# Mutating an antibody Fv against a CP4-like integrase

The target is a CP4-like integrase from Enterobacteriaceae.

Target sequence: MKLNARQVDTAKPREKAYQLADGAGLYLEVVPSGSRYWRMKYRFNGKEKRMAFGVYPAVSLAQARALRNKAKKKLAEGIDPSFAKK

Starting Fv, numbered sequentially along each chain: VH: EVKLQESGGGLVQPGGSMKLSCVASGFTFTDSWMSWVRQSPEKGLEWVAEIRNFFLDYATHYAESVKGKFIISRDDSKSRLYLQMNSLRAEDTGIYYCVLRDFEKYDFYYWGQGTSVTVSS VL: DIQLTQSPAFMAASPGEKVTITCSVSSSISTGSLHWYQQKSETSPKPWIYGASYLASGVPVRFSGSGSGTSYSLTISSMEAEDAATYYCQQLGSTPYTFGGGTKLEIK

Backbone model:
């Protein structure tokens, strides 16, 4: 269920993109090229949405978890975390 | 289609200042990480600075050669990237590219057309 | 800092020849972080090969990329005149992001 740093670092590409979940909407998407993207699934105004936090290893597992918490805080405030500003 | 268009280059004297601009379209600018890369015959391609998105608090990173001299910034409401260049020296001469790091499908740079900066007396 | 060393710095090839350009990386990186760009005279670099081995959109299939860890290469199976350009490798895994010095490839 929760990832560890070794799982993230050693995730290998497959023929199709796949996802490794860390829970609470956060997941690592591994694409065929070998790129590993941090993404979060969430709901806002009745719609399921997703957002990108960045790419591993520029964004670490610990940083991705902190971003998930930041996104969930904005959602609790009624703000869509996908928008940069007003 | 991703489009990046730089402007603001030109001739400037040593010690001078210049601000480059890049207007962006064809992608979700607010989610993107943006950078400047410069190119000169002497040093080839050189990454200059990066600014991350709003969600990452617009975190910035700079090449050591420009730290304290250059300031990268962005205006998400206008889909614009900027580079304020101060205390310019001859070695800052080159073509400056606005680059995009997209996380949808590919993790590489998409490049603008470049703007030429010449630092000369 | 991660240094990328390209070899050769310059080469010329006849039409139909196989061309191999190498990129040595000073410490091991993920293949997903290694990219190649093509630059022709008076133009900006274009994405060419990403994640060490995947062709960017529109790149002819005579191009291929390979490698892992500290050793990567770009290969043209049969040189064509339009392939004359400068090729750069890049690591995009950790700051400062770095490029190779380039390989200028000319047609004989």

Every structure and binding effect described here is computed, not measured.

## The heavy-chain loops and the light-chain flank

Round 1 combines heavy L56K/D107N, and predicted binding is weaker than for the start. In the starting design, Leu56 in CDR-H2 rests against target Leu67, and Asp107 in CDR-H3 against target Tyr37. The variant has no reliable placement, so it is only a guess that lysine suits the nonpolar contact poorly.

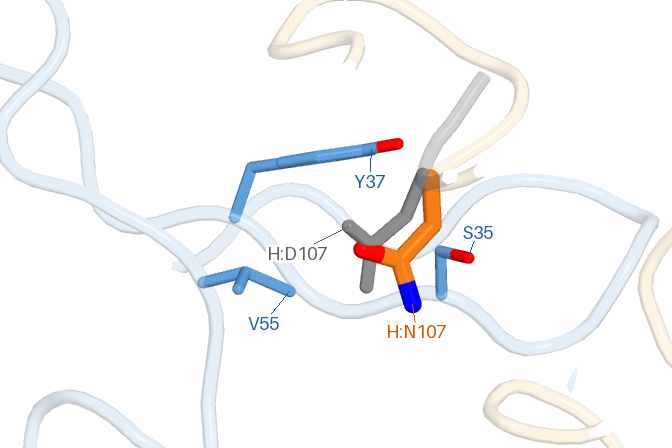
Heavy D107N near target Ser35, Tyr37 and Val55, with the old side chain gray, the new one orange and target residues blue. Dashes in these pictures mark polar contacts in a single prediction; the text goes by what most predictions agree on, which may be fewer bonds.

Heavy F54L/K105H, in round 2, is predicted to be neutral, and the start remains the running best. In CDR-H2, Leu54 meets target Ala84 where the phenylalanine met Lys74, while position 105 in CDR-H3 only grazes target Tyr37 either way. Heavy Asn53 gains a hydrogen bond to the target's Phe53 backbone, but heavy Phe55 loses hold of Lys70 and Ala71. These shifts may cancel.

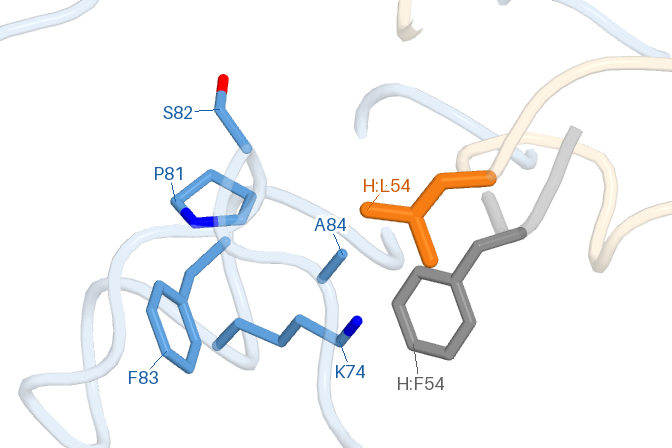
Heavy F54L beside target Lys74 and Pro81 through Ala84.

In round 3, light G32A/Y54D scores below the running best. Gly32 in CDR-L1 skims target Ser33 through Ser35, while Tyr54 in CDR-L2 covers target Pro32 and Ser33 and hydrogen-bonds to the proline's backbone. Losing that ring is a plausible cost, though the variant's geometry is uncertain.

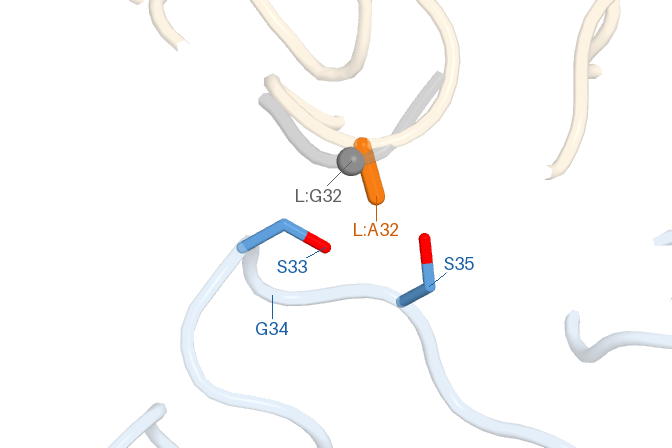
Light G32A next to target Ser33, Gly34 and Ser35.

Round 4 brings heavy F54M/R101Y, which is expected to be a weaker binder. It replaces the ring against target Lys74 and a CDR-H3 arginine that brushes target Val55. With no dependable model of the complex, I cannot separate the two effects.

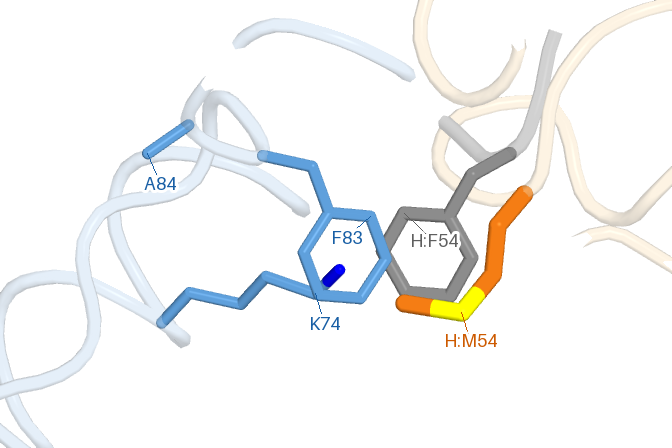
Heavy F54M with target Lys74, Phe83 and Ala84.

Heavy F55Y, in round 5, is predicted to be deleterious. Phe55 in CDR-H2 nestles among target Met51, Phe53, Leu67, Lys70 and Ala71, with a backbone hydrogen bond to Lys70. The tyrosine variant finds no convincing position, which suggests that this largely hydrophobic pocket has no room or partner for a hydroxyl.

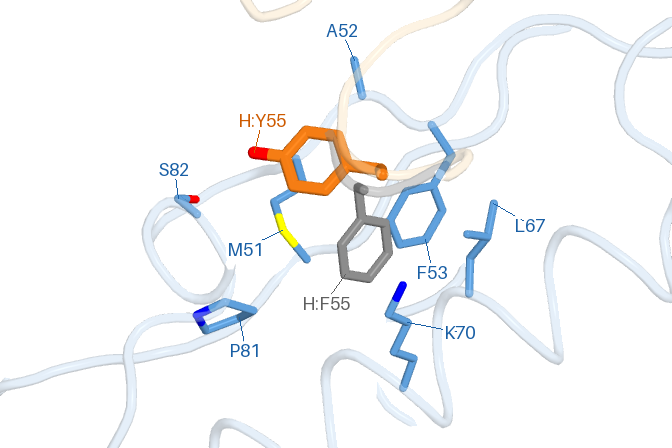
Heavy F55Y among target Met51, Phe53, Leu67, Lys70 and Pro81.

Round 6 tests light Y54L alone, and it is predicted to bind more weakly. Leucine offers neither the flat face that lay against target Pro32 and Ser33 nor a hydroxyl for the backbone bond. Either could matter, and the new contacts are unresolved.

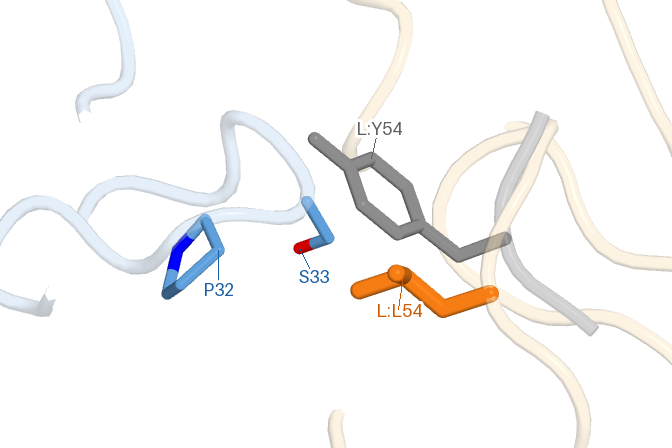
Light Y54L beside target Pro32 and Ser33.

With heavy Y58G in round 7, predicted binding is again weaker. This CDR-H2 tyrosine has no persistent target contact, and the variant cannot be placed reliably, so contacts do not explain the result. Glycine may simply loosen the loop.

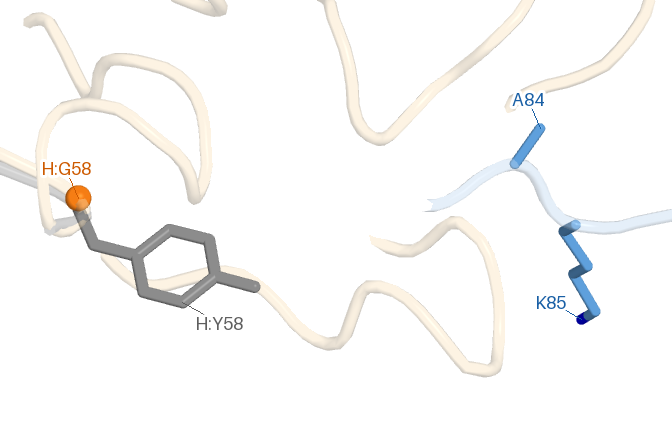
Heavy Y58G with target Ala84 and Lys85.

Round 8 pairs heavy D107P with light Y54G and scores below the running best, still the starting Fv. Proline constrains CDR-H3 beside target Tyr37, and glycine removes the ring from target Pro32 and Ser33. Either may contribute, as no trustworthy binding geometry emerges.

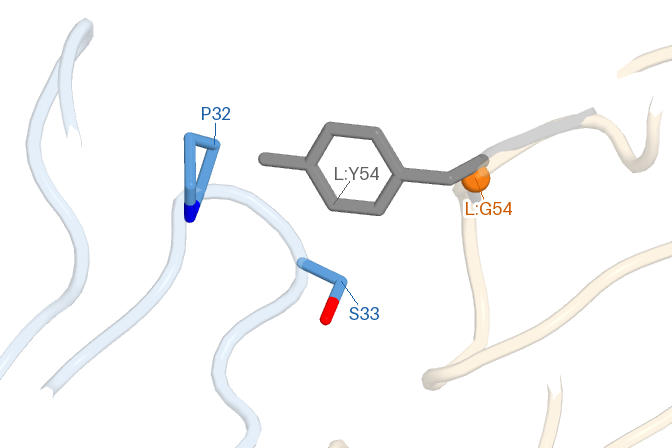
Light Y54G near target Pro32 and Ser33, with the variant laid onto the earlier design's pose.

Light G32S/Y54F, in round 9, is predicted to bind more tightly and becomes the running best. Ser32 now sits against target Gly34. Phe54 keeps the contact with target Pro32 and Ser33 but gives up the hydrogen bond. Since aspartate, leucine and glycine here all appeared in poorer variants, I infer that the ring matters more than the hydroxyl, though neither mutation alone can claim the gain. Meanwhile heavy Asn53 bonds to the target's Phe53 backbone, heavy Leu56 reaches Val59, and heavy Phe55 loses its bond to Lys70.

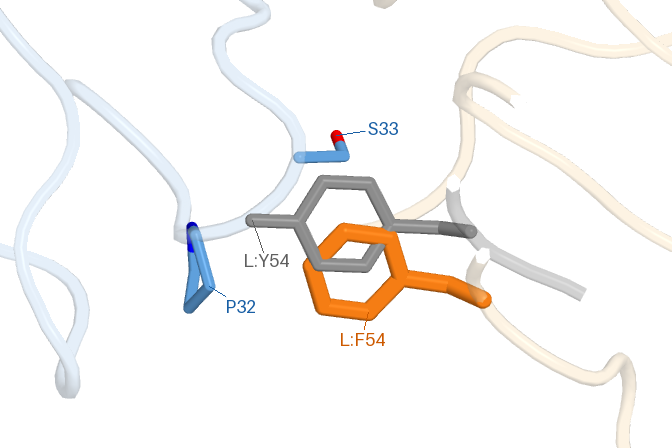
Light Y54F against target Pro32 and Ser33.

## CDR-H2 and CDR-L1

In round 10, heavy R52W is predicted to be beneficial and is carried forward. The CDR-H2 arginine hardly reached target Ala58, whereas tryptophan lies across Ala58 and Val59. A broad indole probably suits these small nonpolar side chains better than a charged group does. The loop also resettles: heavy Phe54 picks up target Ser82 and Ala84, Phe55 recovers its bond to Lys70, and the contacts just gained by Asn53 and Leu56 disappear.

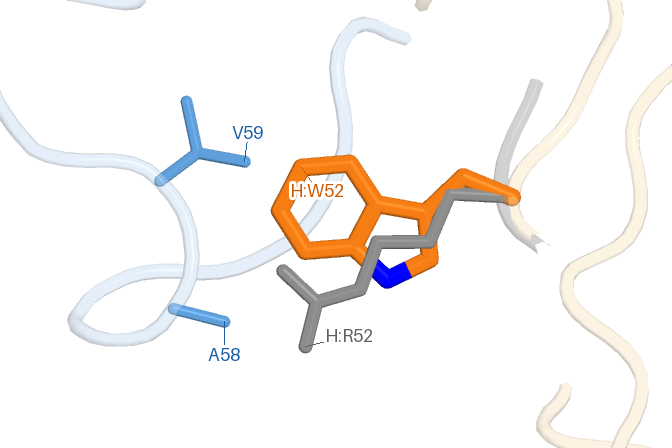
Heavy R52W beside target Ala58 and Val59.

Round 11 adds heavy F54W and light S30E, and the result is expected to be a weaker binder. In CDR-L1, Glu30 forms a salt bridge with target Arg36, which serine only grazed. Heavy Trp54, however, leaves target Ser82, Phe83 and Ala84 for Lys74. The larger ring may fit that stretch poorly enough to outweigh the salt bridge.

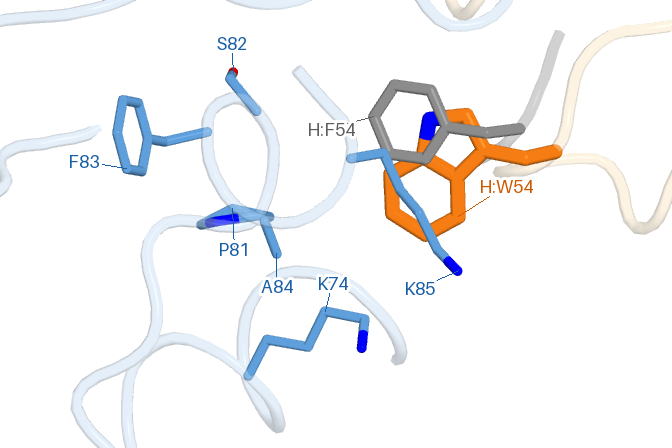
Heavy F54W with target Lys74 and Pro81 through Lys85.

For heavy D57E with light S32R, in round 12, predicted binding is far weaker. In CDR-H2, Glu57 preserves the salt bridge to target Lys70. Light Arg32 still touches target Gly34 and bonds to its backbone, but brings positive charge close to target Arg36, a likely source of repulsion. Heavy Leu56 gains target Val59 as Trp52 loses it, while heavy Phe54 loses Ser82 and Phe55 loses Leu67. Either mutation could be behind these shifts.

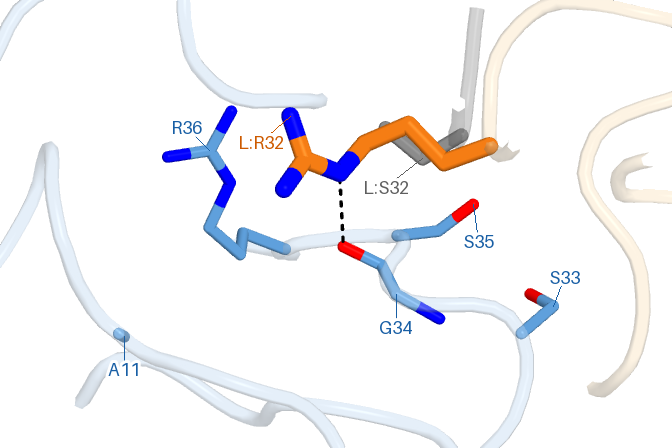
Light S32R near target Ser33, Gly34, Ser35 and Arg36.

## The light-chain loops

Light S30F/G51N, in round 13, scores above the running best and replaces it. Where serine merely brushed target Arg36, Phe30 fits against Asp9, Arg36, Tyr56 and Pro57. In CDR-L2, Gly51 hardly met target Ser33, but Asn51 rests on it and hydrogen-bonds to its backbone and to the Ser33 and Ser35 side chains. An aromatic ring suits the arginine, tyrosine and proline surfaces, and an amide suits the serines, so both may help. The gain comes despite heavy Asp107 losing a backbone bond to target Tyr37, light Tyr50 leaving Ser33 and light Phe54 leaving Pro32.

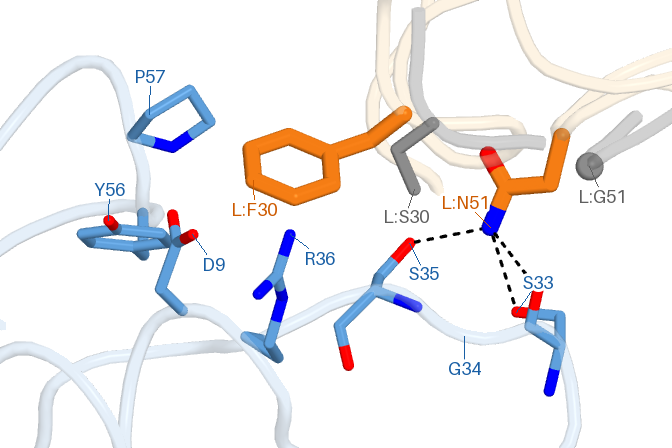
Light S30F/G51N with target Asp9, Ser33 through Arg36, Tyr56 and Pro57.

Round 14 makes light Y97L, which is predicted to bind far more weakly. This CDR-L3 tyrosine has only a glancing contact with target Ala58, too little to explain the loss, and the variant has no settled placement. Perhaps the ring supports neighboring loops.

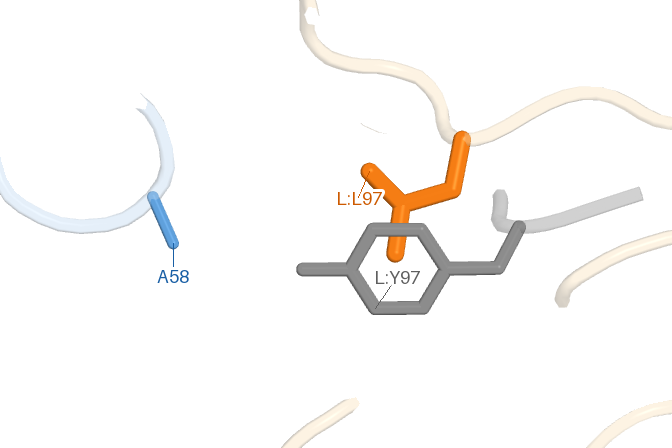
Light Y97L near target Ala58.

In round 15, light N51D is predicted to be strongly deleterious. Aspartate still touches target Ser33 and bonds to the Ser33 and Ser35 side chains, but the backbone bond is gone, and heavy Trp52 loses target Ala58. The likely reason is that asparagine can donate a hydrogen bond to a backbone carbonyl, whereas a carboxylate cannot and is costly to bury.

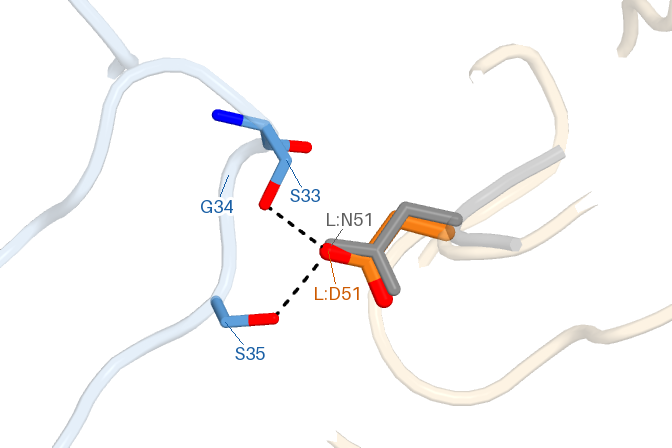
Light N51D beside target Ser33, Gly34 and Ser35.

## The whole interface

The best design overall comes from round 13 and carries heavy R52W and light S30F/G32S/G51N/Y54F. It is expected to be a far stronger binder than the start, with a confidently modelled interface.

Final Fv: VH: EVKLQESGGGLVQPGGSMKLSCVASGFTFTDSWMSWVRQSPEKGLEWVAEIWNFFLDYATHYAESVKGKFIISRDDSKSRLYLQMNSLRAEDTGIYYCVLRDFEKYDFYYWGQGTSVTVSS VL: DIQLTQSPAFMAASPGEKVTITCSVSSSIFTSSLHWYQQKSETSPKPWIYNASFLASGVPVRFSGSGSGTSYSLTISSMEAEDAATYYCQQLGSTPYTFGGGTKLEIK

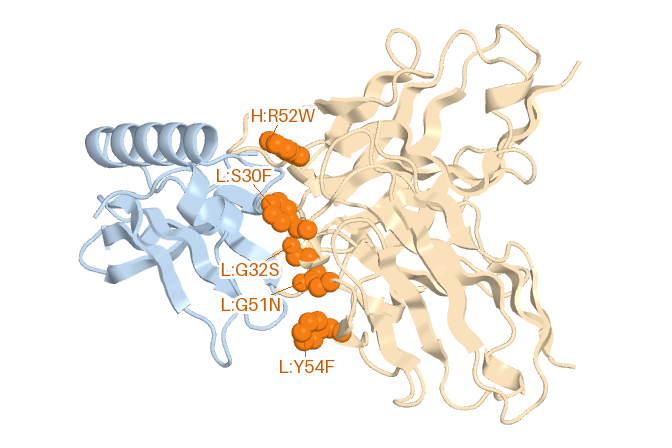
The final complex, with the target pale blue, the binder pale orange and side chains that differ from the start as orange spheres.

The predictions favor an aromatic heavy-chain core: Phe55 in the pocket around target Met51, Phe53 and Leu67, Trp33 and Trp52 over Ala58 and Val59, Phe54 along Ser82 through Ala84, and Phe103 against Tyr37. Acidic heavy Asp57 and Glu104 pair with target Lys70 and Arg39, although Phe103, Glu104 and Trp33 are never varied.

On the light chain, they favor a ring at 30 against target Arg36, Tyr56 and Pro57, a small serine at 32 against Gly34, a neutral amide at 51 for Ser33 and Ser35, and a ring at 54 beside Ser33. They argue against a hydroxyl on heavy Phe55, an acid at light 51, and trimming heavy Tyr58 or light Tyr97, however little those tyrosines touch the target. More tentatively, since the evidence comes from paired mutations, they disfavor extra bulk at heavy 54 and positive charge near target Arg36.